# Editing a nanobody against a Chryseobacterium intein splicing region

The surface this nanobody covers is mostly beta strand, lined with acidic and basic side chains and a small aromatic patch, with loops completing the site. It belongs to the intein N-terminal splicing region from Chryseobacterium.

Target sequence: MRRTLPLLALLFFISLSTQVFGQSLVIETLDSYNKMGMTEFQNEVKKMNFKLSDKTQSADFVLNEYEHPTYKFKLSKFEYIKDKSQNRIEFEFNNLHDYKKYMEALQRGGYKETEKGKTITKEPYVDYYKGKQHIRMVLPKENQSAPYSILVFK

Starting nanobody: QVQLVESGGGLVQAGGSLRLSCTASGRISRLRAMAWFRQAPGKEREFLATVYWSSGSTYYMDSVKGRFTISRDKGKNTVYLQMDSLKPEDTAVYYCTAFRSAEPDFAYWGQGTQVTVSS

Modelled complex:
Amino acid sequence: MRRTLPLLALLFFISLSTQVFGQSLVIETLDSYNKMGMTEFQNEVKKMNFKLSDKTQSADFVLNEYEHPTYKFKLSKFEYIKDKSQNRIEFEFNNLHDYKKYMEALQRGGYKETEKGKTITKEPYVDYYKGKQHIRMVLPKENQSAPYSILVFK
Amino acid sequence: QVQLVESGGGLVQAGGSLRLSCTASGRISRLRAMAWFRQAPGKEREFLATVYWSSGSTYYMDSVKGRFTISRDKGKNTVYLQMDSLKPEDTAVYYCTAFRSAEPDFAYWGQGTQVTVSS
């Protein structure tokens, strides 16, 4: 009976690996990335197999961009030097399942829809607020299945 | 800094064709998308078509669907707009745009190229 512990540990590792493999980043994780410095952020996203694709720095902002080599998801951290209200994490993904998980999380988290609109390229978006916490969900265009983007503002 | 350079504009008779090109120069490691817009005199800028850079998926506004084709060459950092069955109403300055974000704060715009379609 006590010799079955290795099997349970194996099942735990398989379950964890499966969740990481097929799962998008949760809102709380994306929000935590806003609160990190760039070095810590890089260490965290490397654990999820994201690869640095570009670093851009100017007098006005710092932008670090990461891409998952398998799924082609894009994860970016935007930091403005002066007007920090636009600091955000932006995560681009490609499937309805992860979108529905974000929508469920927004509802359970007590976020309220505040505005709808379209980007200049006609992607629909919806804004959500919980107190000062702002999230924008950008959806695929009409008759498109992808991409989705979630913007988590600092 | 990123610059977008359009080419291929000009004068064409109605029913004719043109191919626009737009090459991104400078340092672009990964784009979200490239797009074409146009602006006719006295009108607001109009979105026409997008190509998503990684997937190659395309989207067209109804005004150009079936007549215009957007495509990309990732190796050359170039987007194309093949314009067929041109109409006088297509007369405009055509702009290419490159996006790194879903927000316009990281959109790069070309200078534009004139397309004139005579009747």

All structures and outcomes here are computed, not measured. Each step edits the best design so far, called the template. Edited residues are always the binder's, numbered sequentially rather than by an antibody scheme.

## 1. Arg30 to His, Arg32 to Lys, Phe106 to Val

In CDR1, Arg30 forms a salt bridge with target Glu67, and Arg32 with Glu92 and Glu123. In CDR3, Phe106 rests on the target's aromatic patch: Phe61, Leu63, Phe78 and Tyr80. The predicted binding call is a large loss. No reliable pose emerges, and the blame cannot be divided among the edits.

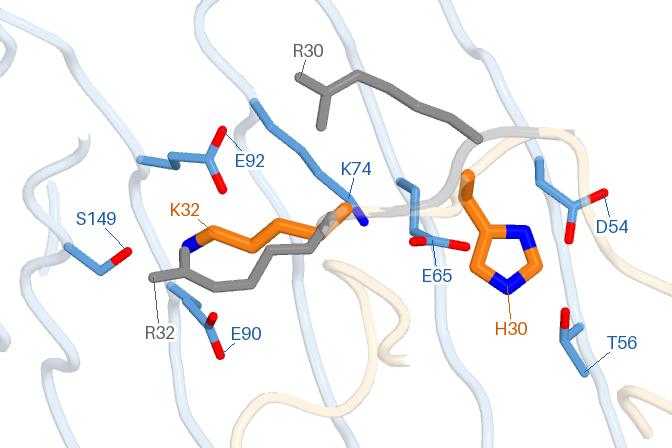
Arg30 to His and Arg32 to Lys on the earlier pose, with old side chains gray, new ones orange and target residues, including Glu65 and Glu92, blue. Throughout, dashed lines are the polar contacts of just the one model drawn; the text counts only contacts that most of the models share.

## 2. Ser29 to Leu

Ser29 in CDR1 hydrogen-bonds to the backbone of target Ser53 and leans on Asp54. With the template as reference, predicted binding comes out better. Leucine gives up the hydrogen bond and only grazes Asp54, so the contacts don't explain the gain. Leu29 joins the template.

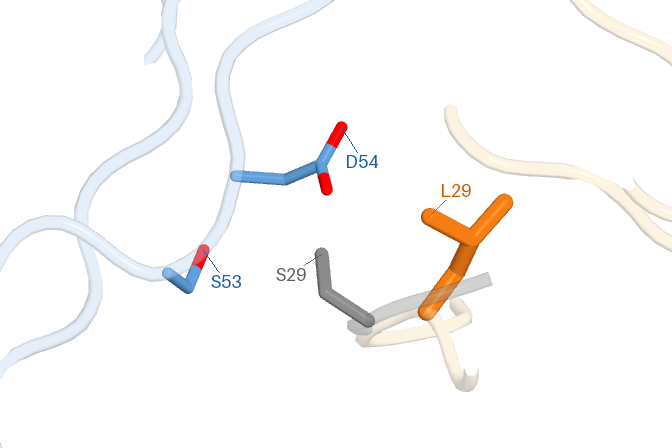
Ser29 to Leu beside target Ser53 and Asp54.

## 3. Thr58 to Pro, Phe99 to Pro, Phe106 to Tyr

The backbone of Thr58 in CDR2 hydrogen-bonds to target Gln144. In CDR3, Phe99 lies against target Ile120 and Thr121, while Phe106 covers the aromatic patch. Next to the template, this variant is predicted to bind far worse. Its placement is uncertain. Prolines restrict the backbone and may distort these loops, though no edit is isolated.

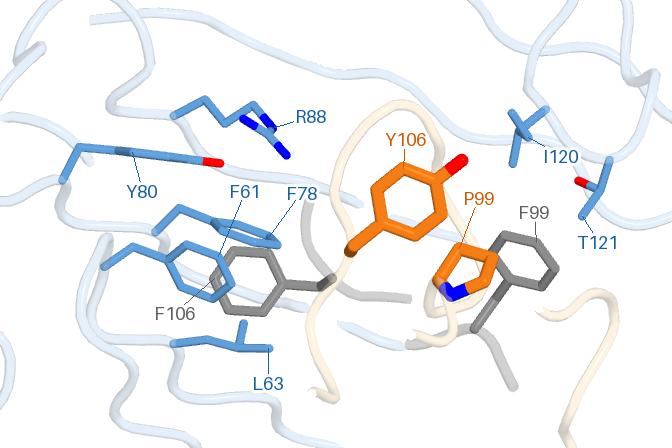
Phe106 to Tyr and Phe99 to Pro near target Phe61, Phe78, Ile120 and Thr121.

## 4. Arg30 to Glu, Tyr52 to Asn, Ser101 to Asp

Arg30 pairs with target Glu67 and also reaches Ser53 and the Lys72 backbone. Tyr52 in CDR2 hydrogen-bonds to target Glu123 and Lys141, as Ser101 in CDR3 does to Arg88 and Glu90. Weighed against the template, the variant's modelled binding is judged far worse. It has no dependable pose. New acids facing Glu67 and Glu90 could be repelled, and losing the tyrosine may also hurt.

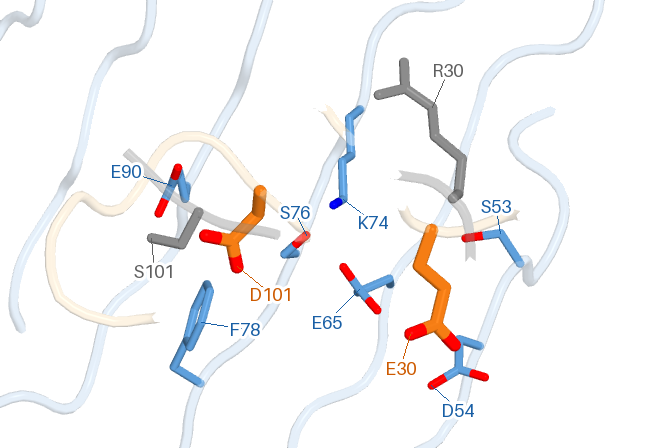
Arg30 to Glu and Ser101 to Asp on the earlier pose, near target Asp54, Glu65 and Glu90.

## 5. Arg32 to Thr, Ala35 to Phe, Phe106 to Tyr

Arg32 bridges target Glu92 and Glu123, Ala35 in CDR1 brushes Thr121, and Phe106 sits on the aromatic patch. For this trio, the prediction is strongly unfavorable. No convincing complex forms. Lost charge or crowding at position 35 could be responsible. Tyr106 again comes with other edits, so its own effect is unknown.

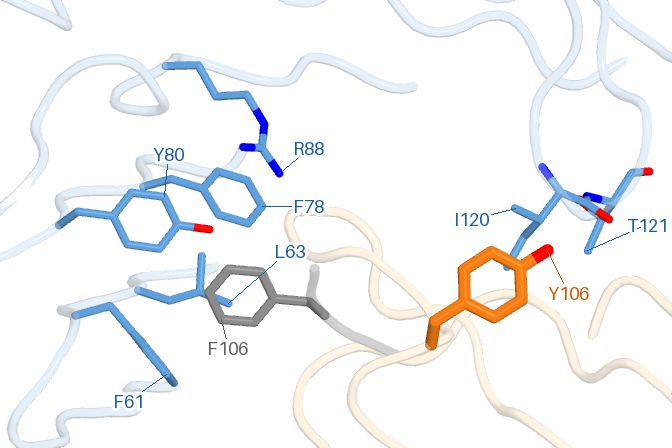
Phe106 to Tyr on the earlier pose, with target Phe61, Leu63, Phe78 and Tyr80.

## 6. Ser101 to Leu

Ser101 touches target Phe78 and hydrogen-bonds to Arg88 and Glu90. This edit is worth a look, because it sharply impairs predicted binding. Leucine presses against target Leu63 and Glu90 without those bonds. Binder Phe106 gains contact with Arg88, but binder Asp105 loses its links to Tyr80 and Arg88. A larger, greasy side chain seems to disrupt this polar network.

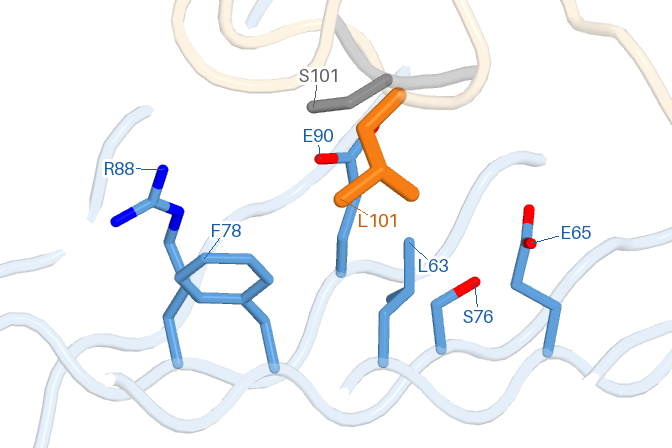
Ser101 to Leu among target Leu63, Phe78, Arg88 and Glu90.

## 7. Tyr52 to Gly

Tyr52 rests on target Pro147 while bonding to Glu123 and Lys141. The computed binding call is a heavy loss. The nanobody can no longer be placed with confidence, probably because glycine offers neither a ring for packing nor a hydroxyl for bonding.

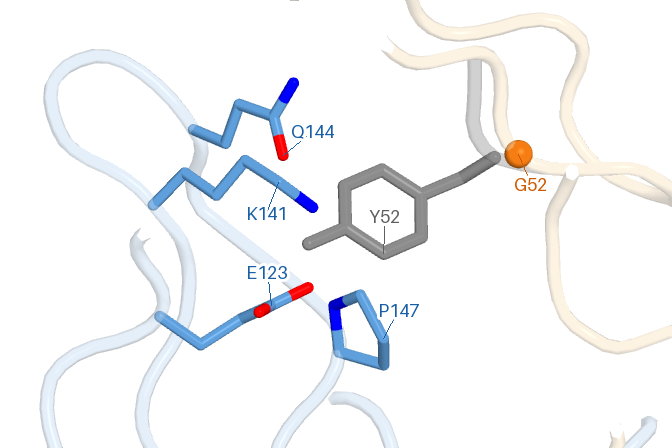
Tyr52 to Gly facing target Glu123, Lys141 and Pro147.

## 8. Pro104 to Leu

Pro104 in CDR3 sits against target Ile120. Relative to the template, predicted binding comes out far worse. There is no trustworthy pose to inspect. Since leucine is also nonpolar, the likelier problem is its bulk or the loss of proline's hold on the loop's shape.

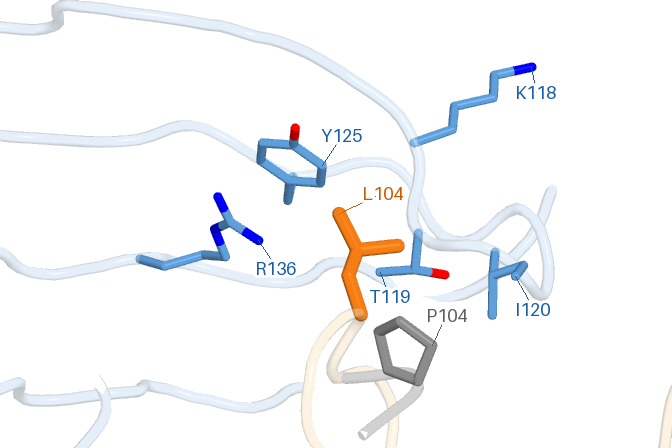
Pro104 to Leu near target Ile120, Tyr125 and Arg136.

## 9. Arg32 to Tyr

Arg32, the partner of target Glu92 and Glu123, now changes alone. Next to the template, the tyrosine variant is expected to bind far worse. Its position on the target is unresolved. A neutral ring apparently cannot replace a positive charge between these acids.

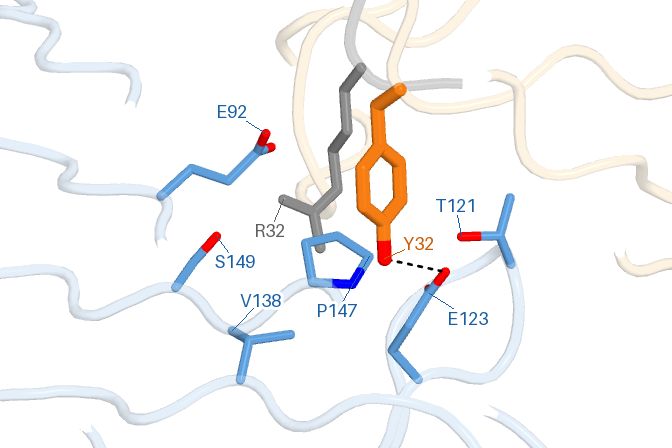
Arg32 to Tyr beside target Glu92, Glu123 and Ser149.

## 10. Arg32 to Gly

Besides its salt bridges, Arg32 hydrogen-bonds to target Ser149. Compared with the template, the glycine variant's computed binding is judged far worse. Again no clear pose appears. With both large and tiny replacements failing, arginine's charge and reach probably matter more than bulk.

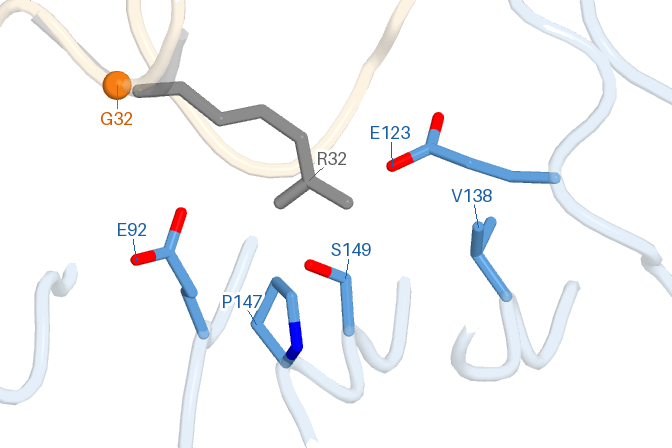
Arg32 to Gly on the earlier pose, with target Glu92, Glu123 and Ser149.

## 11. Ala33 to Glu

Ala33 in CDR1 makes no lasting contact with the target. For glutamate here, the prediction is favorable. Glu33 forms a salt bridge with target Lys141 and both touches and hydrogen-bonds to Thr121. Binder Thr50 and Tyr52 also settle against Lys141, and binder Arg30 against Glu65, while framework Phe37 leaves Thr121. These gains appear to outweigh repulsion from nearby target Glu123. Glu33 joins the template.

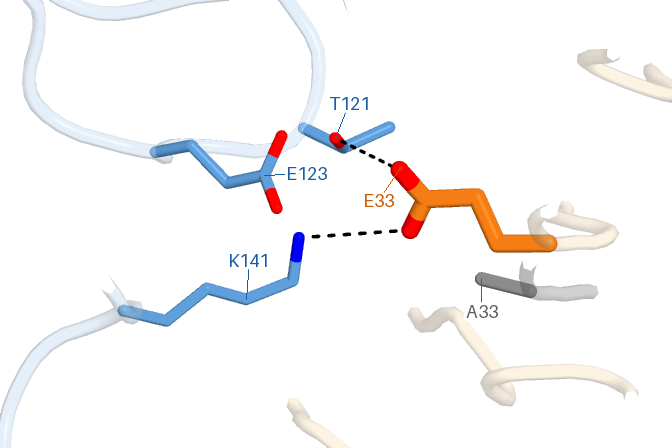
Ala33 to Glu with target Thr121, Glu123 and Lys141.

## 12. Phe106 to Leu

Phe106 spans target Phe61, Leu63, Phe78 and Tyr80. This edit deserves a look, because it leaves predicted binding about the same. Leucine keeps those partners except Leu63. Elsewhere, binder Tyr59 picks up target Glu142 and binder Arg30 lets go of Glu65. The patch seems not to require an aromatic partner. The template keeps Phe106.

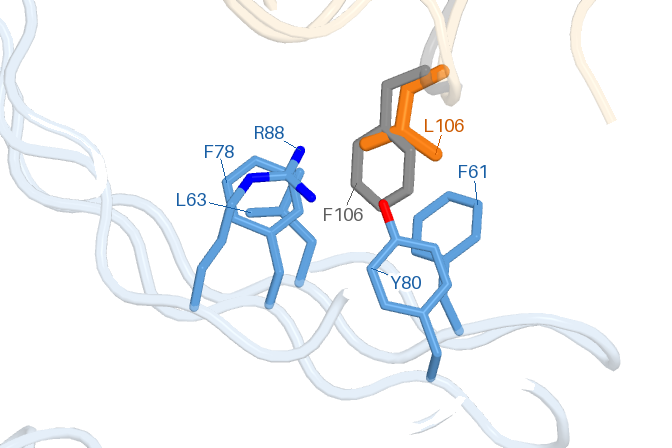
Phe106 to Leu over target Phe61, Leu63, Phe78 and Tyr80.

## 13. Tyr59 to Asp

Tyr59 in CDR2 lies along target Lys141 and Gln144. The predicted binding call is a loss. Aspartate touches only Lys141, without a salt bridge, and binder Asp105 loses its bonds to target Tyr80 and Arg88. A short acid probably covers this loop less well than a broad ring.

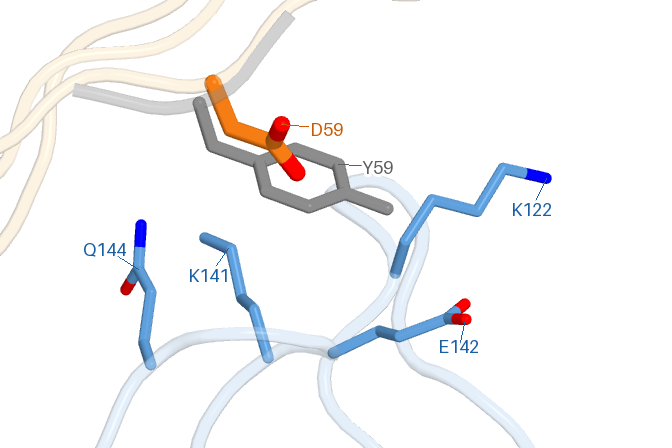
Tyr59 to Asp near target Lys122, Lys141, Glu142 and Gln144.

## 14. Met34 to Ile, Ala102 to Pro, Phe106 to Ala

Met34 in CDR1 has no regular target partner. Ala102 in CDR3 touches target Val138 and bonds to Glu90 through its backbone, and Phe106 covers the aromatic patch. With the template as reference, modelled binding comes out better.

Ile34 stays off the interface, Pro102 keeps Val138 but loses the backbone bond, and Ala106 still reaches Phe61 and Phe78. Binder Arg100 gains packing with target Glu65 and a backbone bond to Lys74, while binder Ser101 releases Phe78 and Arg88, and binder Arg30 leaves Glu65. Proline may stiffen CDR3 usefully, but no single edit can take the credit. All three join the template.

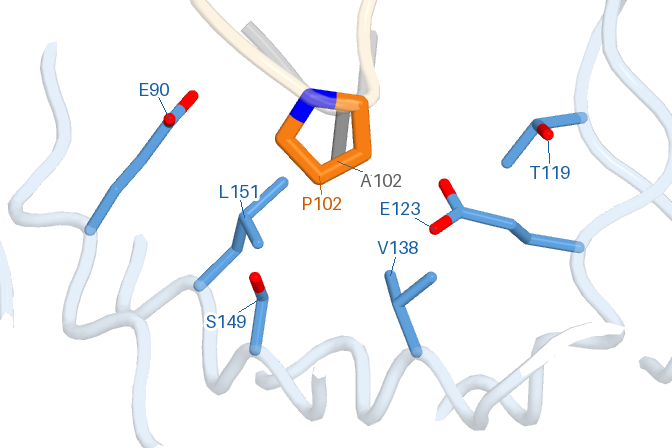
Ala102 to Pro beside target Glu90, Val138 and Leu151.

## 15. Tyr52 to Arg, Tyr59 to Phe, Ser101 to Arg

Tyr52 bonds to target Glu123 and Lys141, Tyr59 now rests on Lys122 and Lys141, and Ser101 bonds to Glu90. Next to the template, this variant is predicted to bind far worse.

Arg52 and Arg101 form salt bridges with target Glu92 and Glu90 respectively, and Phe59 keeps Lys141. However, Tyr52's hydrogen bonds disappear, as do those from binder Glu33 to Thr121 and binder Thr58 to Gln144. The new charge pairs apparently cannot repay a looser hold on the target's loops.

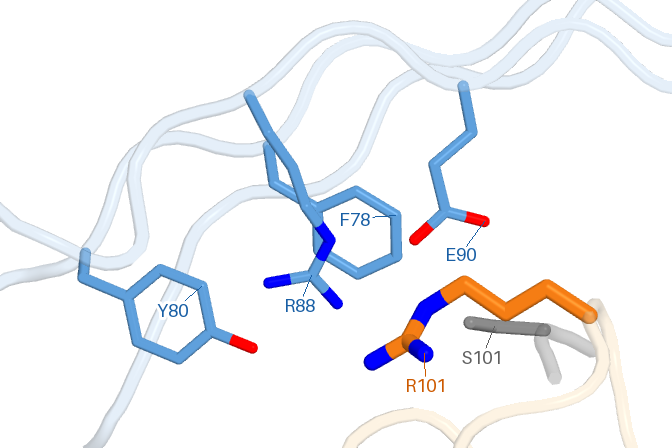
Ser101 to Arg among target Phe78, Tyr80, Arg88 and Glu90.

## What this target wants

The best design comes from step 14 and is predicted to bind far better than the start. It carries Ser29 to Leu, Ala33 to Glu, Met34 to Ile, Ala102 to Pro and Phe106 to Ala.

Final nanobody: QVQLVESGGGLVQAGGSLRLSCTASGRILRLREIAWFRQAPGKEREFLATVYWSSGSTYYMDSVKGRFTISRDKGKNTVYLQMDSLKPEDTAVYYCTAFRSPEPDAAYWGQGTQVTVSS

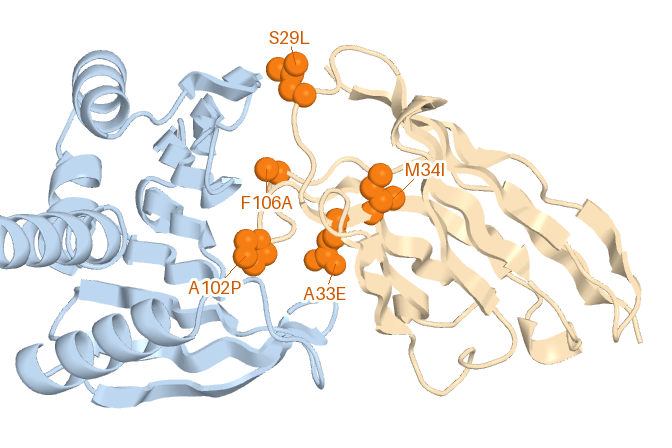
The final complex, with the target pale blue, the binder pale orange and side chains that differ from the start as orange spheres.

The predictions favor charges matched to their local partners: binder Arg32 between target Glu92 and Glu123, and binder Glu33 beside Lys141. Arg100, Glu103 and Asp105 in CDR3 supply further salt bridges, though no step edits them. In CDR2, the predictions favor tyrosine at 52 for hydrogen bonding and packing, and tyrosine over aspartate at 59. In CDR3, they favor a small polar residue at 101 and proline at 104. Position 106 is more forgiving, accepting leucine alone or alanine alongside Ile34 and Pro102.

They disfavor removing the charge at binder position 32, stripping the ring from 52, adding bulk at 101, and trading established hydrogen bonds for extra salt bridges.